An exposed patch of beta sheet poses an awkward chemical problem: a binder must cover its greasy side chains while satisfying the polar groups among them. The target here, an alpha amylase inhibitor from Actinokineospora globicatena, mixes F32, W34 and V82 with N36, H42, S80 and T84. The binder is a 122-residue nanobody, numbered sequentially along its chain rather than by an antibody scheme. All structures and outcomes below are computed predictions, untested by experiment.

Target: MMKTLRAVTATVVVAGGLIAGAAPAQALQNCFAWINGTKNAHATCNSGGGALHELEALAYCRNTNGSTFTVTGNTVTGVSSVSTASCPGSSVVYDKSYLLG

Starting nanobody: QVQLVESGGGLVQAGGSLRLSCAASGLTLSNAENGWFRQAPGKEREFVAAINWDGSLNYADSVKGRFTISRDNSKNTQYLQMNSLKPEDTAVYYCAAIRFFGSSGKTGLVYWGQGTQVTVSS

The two are predicted to dock like this:
């Protein structure tokens, strides 16, 4: 399954077939990201989870020349686990998001 | 084992002030990243303020200049002083403590309080 970028509220329906019944999988829920300092974006989820549900923080980084790029944080699973994405070198974080897989 | 208990929420008129407290047990706040988050109905939980282990402070843009986070290590308690309150500040406020692990320090575990309601009337 493809990881989904989440910035606000996203309804992503991946219709792989005609069966509408979702398994009672405990998808990660109530997820959000935040910035701490000039380098780090963090993300966590408050409910759901399990080995099949991965979370990665995303840091949006800006170089001193104004160009931008993204950094994907470490993969975590489970409720209350925190992922961190860090802007390298002299770049600084200016926005945040997360990926769910 | 770890417990965070918020207090100090309530109803206040716009322009007013509140001070939230978060007492911790089972974990030493000065060894963790500490902060406050808030959640309004129908919205994602959002960052408000942090006080890091080294004493550095971070604030969401929406609260800069109005809110002040602090920590009293002797009481193992963190505080959020909220001044010039606006109706938009209405939310359940959660204190948080985040313990980071590993040699890189990138993996964490967040502990939450149960939340305290703040309601700002216009």
């Amino acid at each position: 399954m493809m990881k989904t970028l989440r910035a606000v509220t996203a309804t992503v329906v991946v219709a792989g077939g005609l069966i509408a019944g979702a398994a009672p999988a405990q998808a990660l829920q109530n997820c959000f990201a935040w910035i701490n300092g000039t380098k780090n974006a963090h993300a966590t989820c408050n409910s759901g989870g399990g080995a099949l549900h991965e979370l990665e923080a995303l840091a949006y980084c800006r170089n001193t020349n104004g160009s931008t790029f993204t950094v994907t944080g470490n993969t975590v699973t489970g409720v209350s686990s925190v992922s961190t994405a860090s802007c390298p070198g002299s770049s600084v974080v200016y926005d945040k998001s997360y990926l769910l897989g | 084992q770890v417990q965070l208990v918020e207090s100090g929420g309530g109803l206040v008129q716009a322009g007013g002030s509140l001070r939230l407290s978060c007492a911790a047990s089972g974990l030493t706040l000065s060894n963790a990243e500490n902060g406050w988050f808030r959640q309004a109905p129908g919205k994602e939980r959002e960052f408000v303020a942090a006080i890091n282990w080294d004493g550095s402070l971070n604030y969401a843009d929406s609260v800069k200049g109005r809110f002040t986070i602090s920590r009293d290590n002797s009481k193992n308690t963190q505080y959020l002083q909220m001044n010039s309150l606006k109706p938009e500040d209405t939310a359940v406020y959660y204190c948080a403590a985040i313990r980071f692990f590993g040699s890189s320090g990138k993996t964490g575990l967040v502990y939450w309080g149960q939340g305290t309601q703040v309601t700002v009337s216009s």

At the start, the nanobody's framework residues F37, R45, F47 and W112 cover the target's F32 and W34, while CDR2 reaches its N36. CDR3 runs along the target strand containing S80 and V82.

What is the predicted binding outcome of G108W? A large reduction. This CDR3 glycine forms a backbone-to-backbone hydrogen bond with the target's V82, and with tryptophan there, no reliable pose emerges. Such a close approach may leave little room for a side chain.

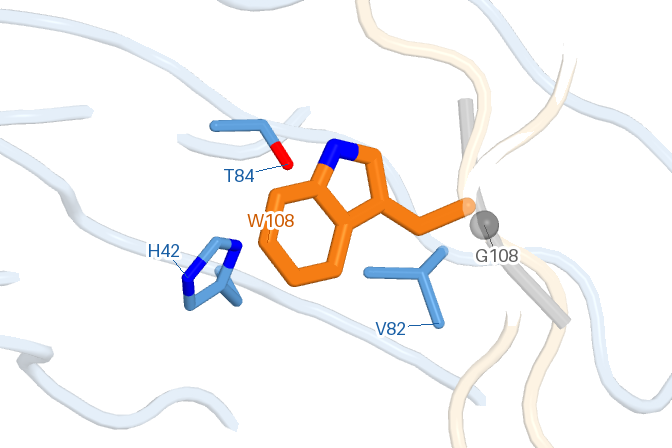
G108W near target H42, V82 and T84, with the old side chain in gray, the new in orange and target residues in blue. Dashes in these pictures mark polar contacts in a single prediction; some don't hold up in repeat predictions, and the text doesn't count them.

Is any binding penalty predicted from F100W? None; it's a bonus. Both aromatic residues at this CDR3 position rest against the target's H42 and V82, but the larger indole ring probably covers them more fully. F100W enters the working design.

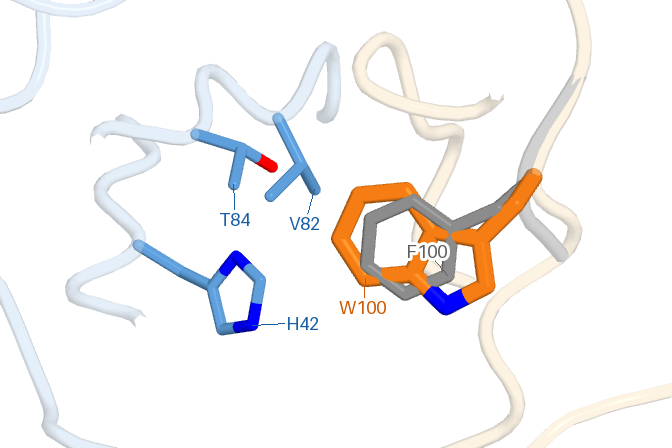
F100W beside target H42, V82 and T84.

True or false: the K106Y, L109Y variant is predicted to bind less tightly than the working design. False; binding is roughly equal. In CDR3, Y106 keeps lysine's packing and backbone hydrogen bond with the target's T84 and adds contact with N74, while Y109 sits on target S80 as leucine did. The binder's N58 also gains a hydrogen bond to the backbone of target I35. These additions bring no net benefit, and neither mutation is kept.

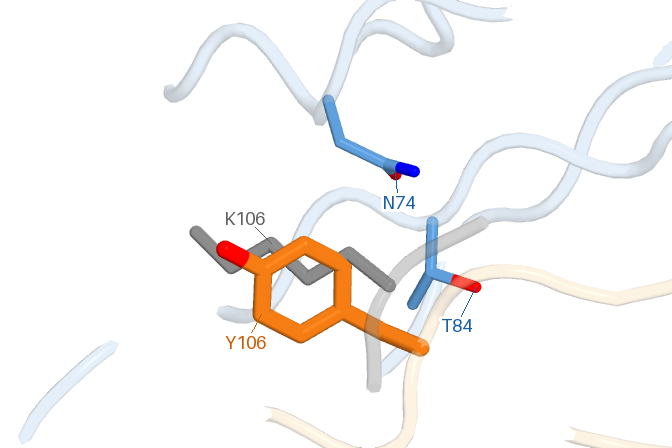
K106Y beside target N74 and T84.

Does G108V make this a better binder in the model? No, a far worse one. Where glycine paired with the target's V82, valine leaves the complex without a dependable pose. Even a modest branched side chain seems too much.

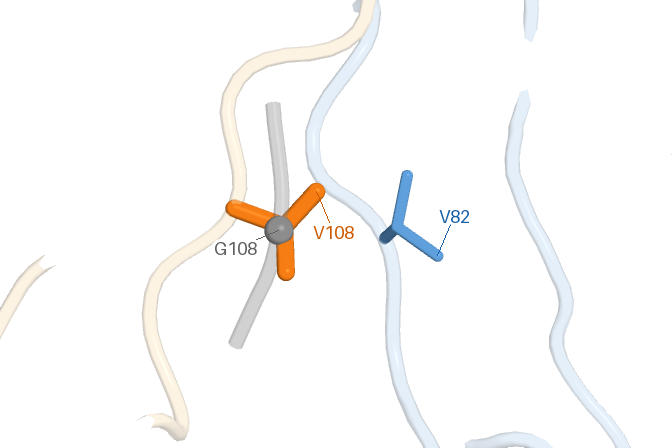
G108V near target V82, with the variant laid onto the earlier design's pose.

Do A32Y and L109H together reduce the predicted hold on the target? No, the hold becomes firmer. Position 32 in CDR1 makes no lasting target contact before or after, and H109 lies against target S80 as leucine did. A polar ring may suit that serine, but neither mutation is tested alone. The binder also loses I98's contact with target W34 and V110's with T44, so the contacts don't explain the gain. Both mutations are carried forward.

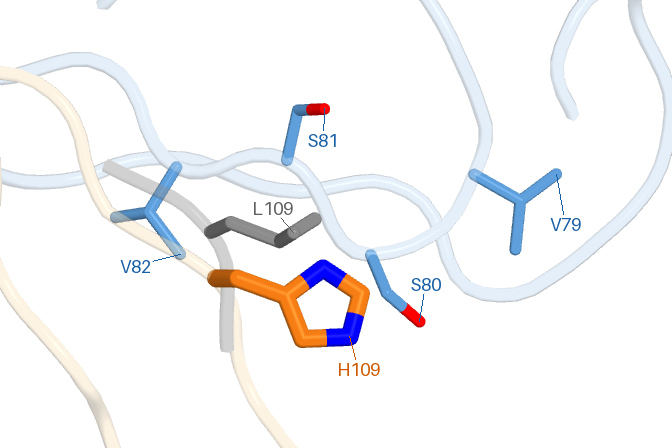
L109H beside target V79, S80, S81 and V82.

Is the combination of W100I, K106I, T107I and G108P predicted to favor binding? No, it is strongly unfavorable. These CDR3 positions had contacted the target's H42, V82, T84 and N74, and the variant finds no convincing pose. Proline lacks a backbone NH and could disrupt pairing with V82, although any of the mutations might contribute.

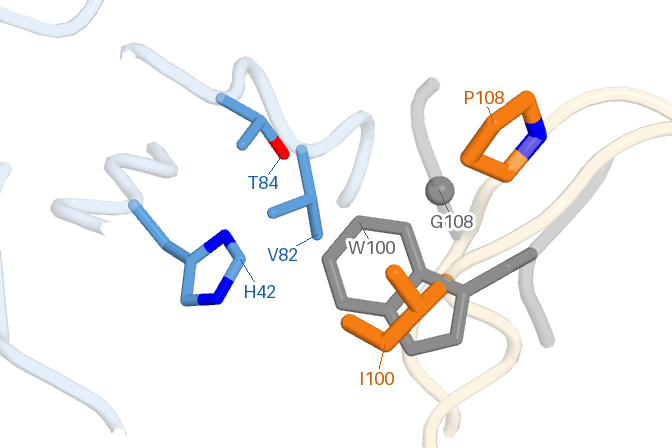
W100I and G108P near target H42, V82 and T84, with the variant laid onto the earlier design's pose.

What does W100S do to predicted binding? It reduces it sharply. Tryptophan covered the target's H42 and V82, whereas serine only grazes H42 and T84. Nearby, the binder's K106 gives up target T84 for a backbone hydrogen bond to N74, T107 trades its bond to N74 for packing on V76, and I98 regains target W34. The big ring apparently both covers the target and steadies the loop.

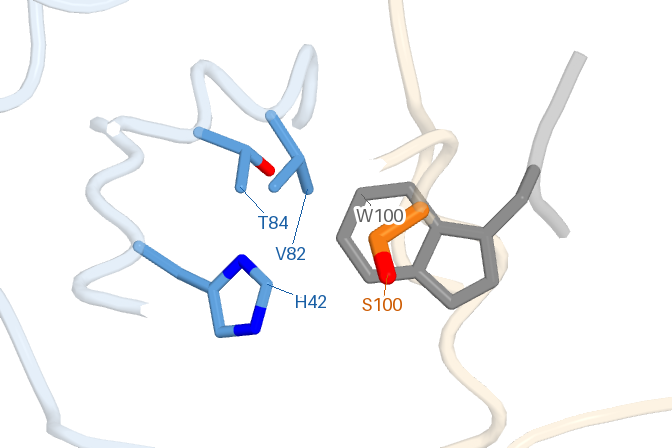
W100S beside target H42, V82 and T84.

Does the model show a penalty for E33D, N58L, G108K and H109D together? Yes, a heavy one. E33 in CDR1 and N58 in CDR2 had hydrogen-bonded to the target's N36, while G108 and H109 met its V82 and S80. No trustworthy pose remains. Leucine's side chain cannot hydrogen-bond, but replacing G108 could be enough to explain the loss.

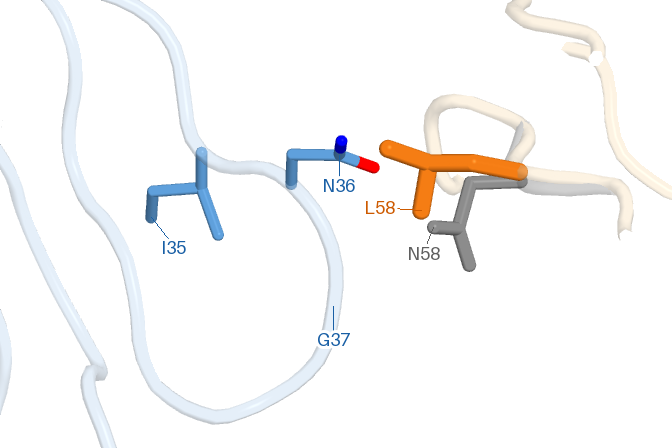
N58L near target I35, N36 and G37, with the variant laid onto the earlier design's pose.

True or false: N52D, W100F, S103Y and H109L together weaken predicted binding. True, and by a lot. In CDR2, D52 keeps asparagine's hydrogen bond to target N36. F100 still meets target H42 and V82, L109 still meets S80, and CDR3 position 103 still has no steady partner. The contacts offer no explanation, though the variant undoes F100W, which helped on its own.

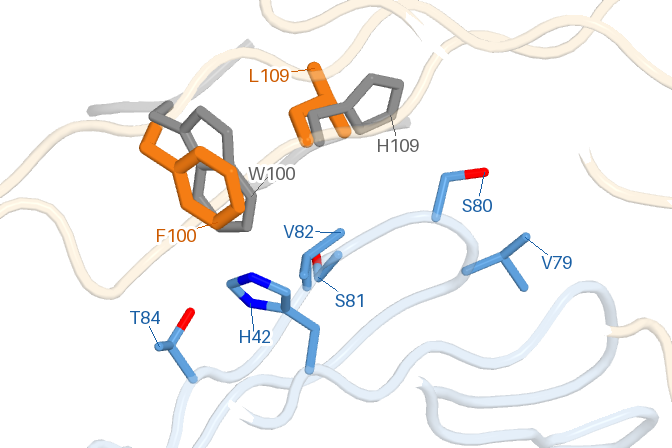
W100F and H109L beside target H42, V79, S80, S81, V82 and T84.

Do T107A and G108K make for a better predicted binder? No, a much poorer one. The original residues hydrogen-bonded to the target's N74 and V82, respectively, and the variant has no well-defined pose. Alanine removes a hydroxyl and lysine may crowd the paired backbones, but their effects can't be separated.

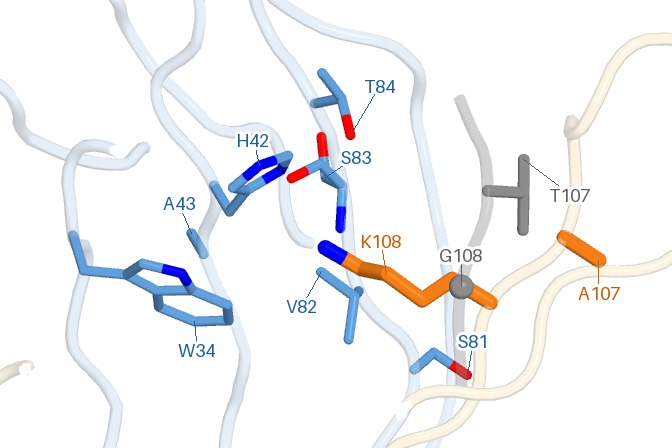
G108K and T107A near target W34, H42, V82 and T84, with the variant laid onto the earlier design's pose.

Do N58T and G108S loosen the modelled grip? Yes, greatly. T58 preserves the hydrogen bond to target N36, and S108 preserves the backbone pairing with V82. However, the binder's K106 and T107 lose their hydrogen bonds to target T84 and N74. Even serine may displace the neighboring loop, though N58T could share the blame.

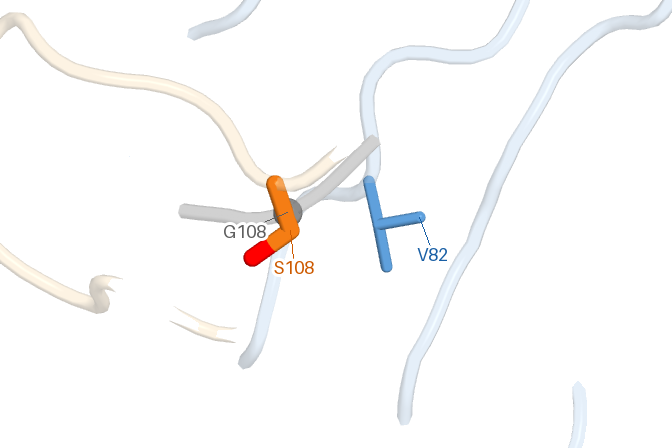
G108S beside target V82.

Is N52Q a favorable change in the prediction? It is neutral. Glutamine offers the same amide on a longer arm and still hydrogen-bonds to the target's N36, suggesting some latitude in reach. The working design keeps asparagine.

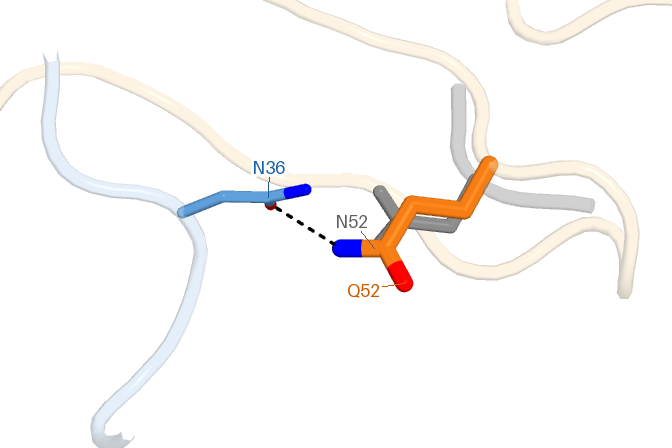
N52Q beside target N36.

What is the expected binding outcome of N52D, W53I, L57I and G102D? An improvement. D52 no longer holds target N36, and positions 53 and 57 in CDR2 and 102 in CDR3 have no steady target contact before or after. Elsewhere, the binder's G105 gains a backbone hydrogen bond to target T84 as K106 stops packing there, and T107 swaps its hydrogen bond to target N74 for packing on N74 and V76. The benefit may come indirectly from a resettled CDR3, with no single mutation to credit. The whole set joins the working design.

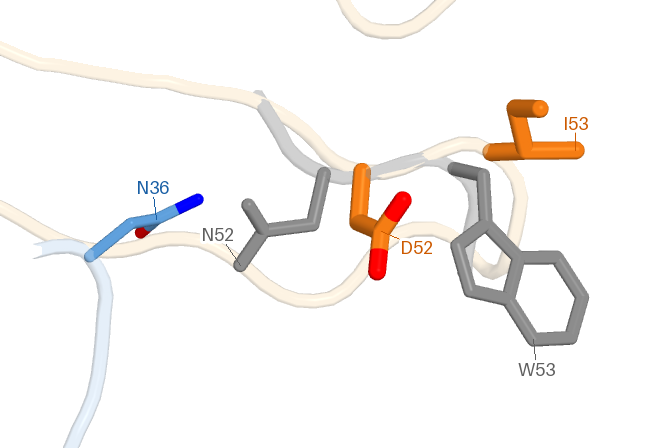
N52D and W53I near target N36.

Is there a predicted cost to W100F with G105A? Yes, a penalty. F100 retains contact with target H42 and V82, A105 retains the backbone bond to T84, and the binder's H109 even gains a hydrogen bond to the backbone of target S80. The smaller ring is a plausible cause, given the earlier comparison at position 100, but alanine may matter too.

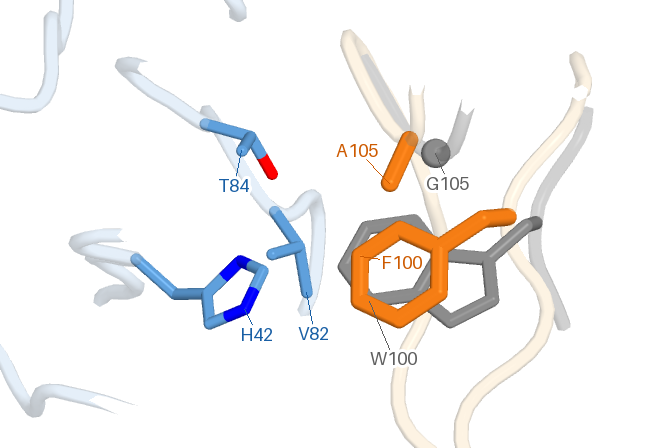
W100F and G105A beside target H42, V82 and T84.

True or false: the G108R variant is predicted to bind less tightly than the working design. True, far less tightly. With arginine replacing the glycine that pairs with target V82, no credible pose is found. A flexible, charged side chain appears no easier to accommodate than a hydrophobic one.

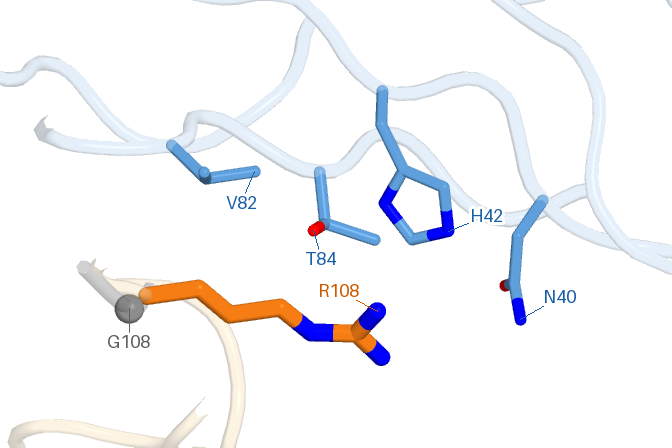
G108R near target N40, H42, V82 and T84.

Do N58Y, W100T, T107W and V110H improve the binder in the model? No, they make it far worse. N58 had bonded to target N36, W100 covered H42 and V82, and T107 touched N74 and V76. The binder's V110 nestled among target T44, S80 and V82 while pairing with the backbone of S80. The pose is now uncertain, and losing the ring at 100 is only one possible cause.

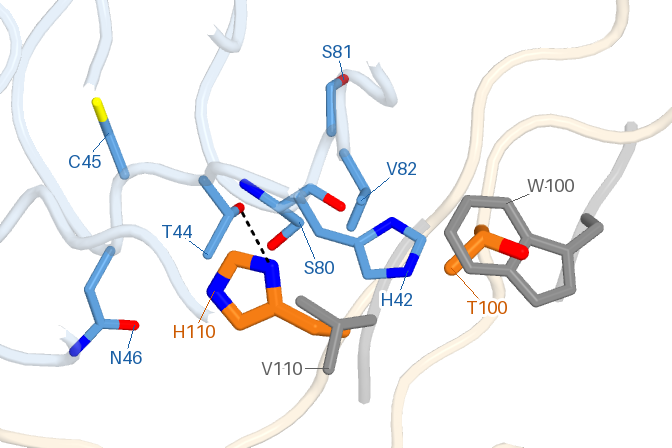
V110H and W100T near target H42, T44, N46, S80 and V82.

Does T107V reduce the predicted hold? No, the hold is about the same. Valine has nearly the shape of threonine and packs against the same target residues, N74 and V76, so the hydroxyl seems dispensable at this stage. The mutation is not kept.

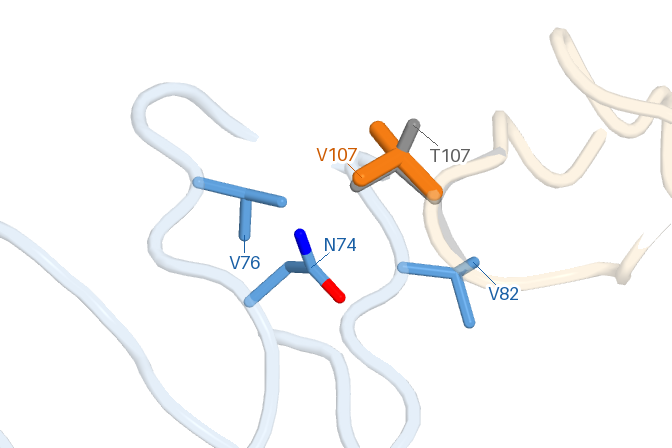
T107V beside target N74, V76 and V82.

The best design overall carries A32Y, N52D, W53I, L57I, F100W, G102D and L109H. It is predicted to bind far better than the starting nanobody, with a confidently modelled interface.

Final nanobody: QVQLVESGGGLVQAGGSLRLSCAASGLTLSNYENGWFRQAPGKEREFVAAIDIDGSINYADSVKGRFTISRDNSKNTQYLQMNSLKPEDTAVYYCAAIRWFDSSGKTGHVYWGQGTQVTVSS

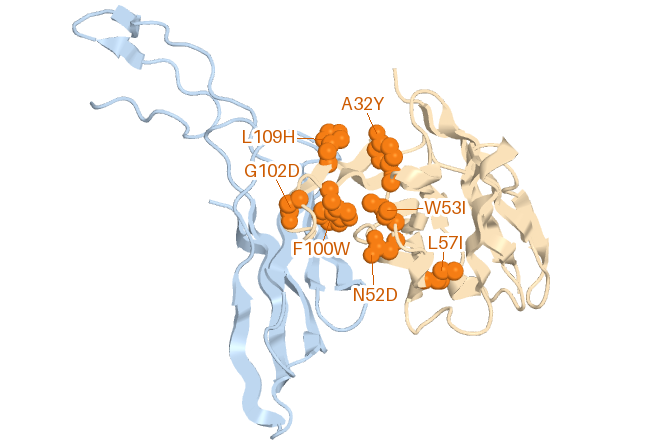
The final complex, with the target in pale blue, the binder in pale orange and side chains that differ from the start as orange spheres.

The predictions favor a CDR3 that lies close along the target's strand, with G108 and V110 pairing with the backbones of target V82 and S80, and G105 and K106 bonding to target T84. Position 108 should stay glycine, since every variant replacing it fares far worse. Position 100 wants a large aromatic over target H42 and V82, with tryptophan ahead of phenylalanine and serine far behind. A compact threonine or valine suits 107, and histidine at 109 belongs to a successful pair of mutations.

Outside CDR3, the favored design keeps polar E33 and N58 on the target's N36, and framework aromatics F37, F47 and W112 over its F32 and W34, although the framework is never varied. Above all, the predictions argue against adding a side chain at 108, shrinking the ring at 100, or assuming that an extra contact means tighter binding.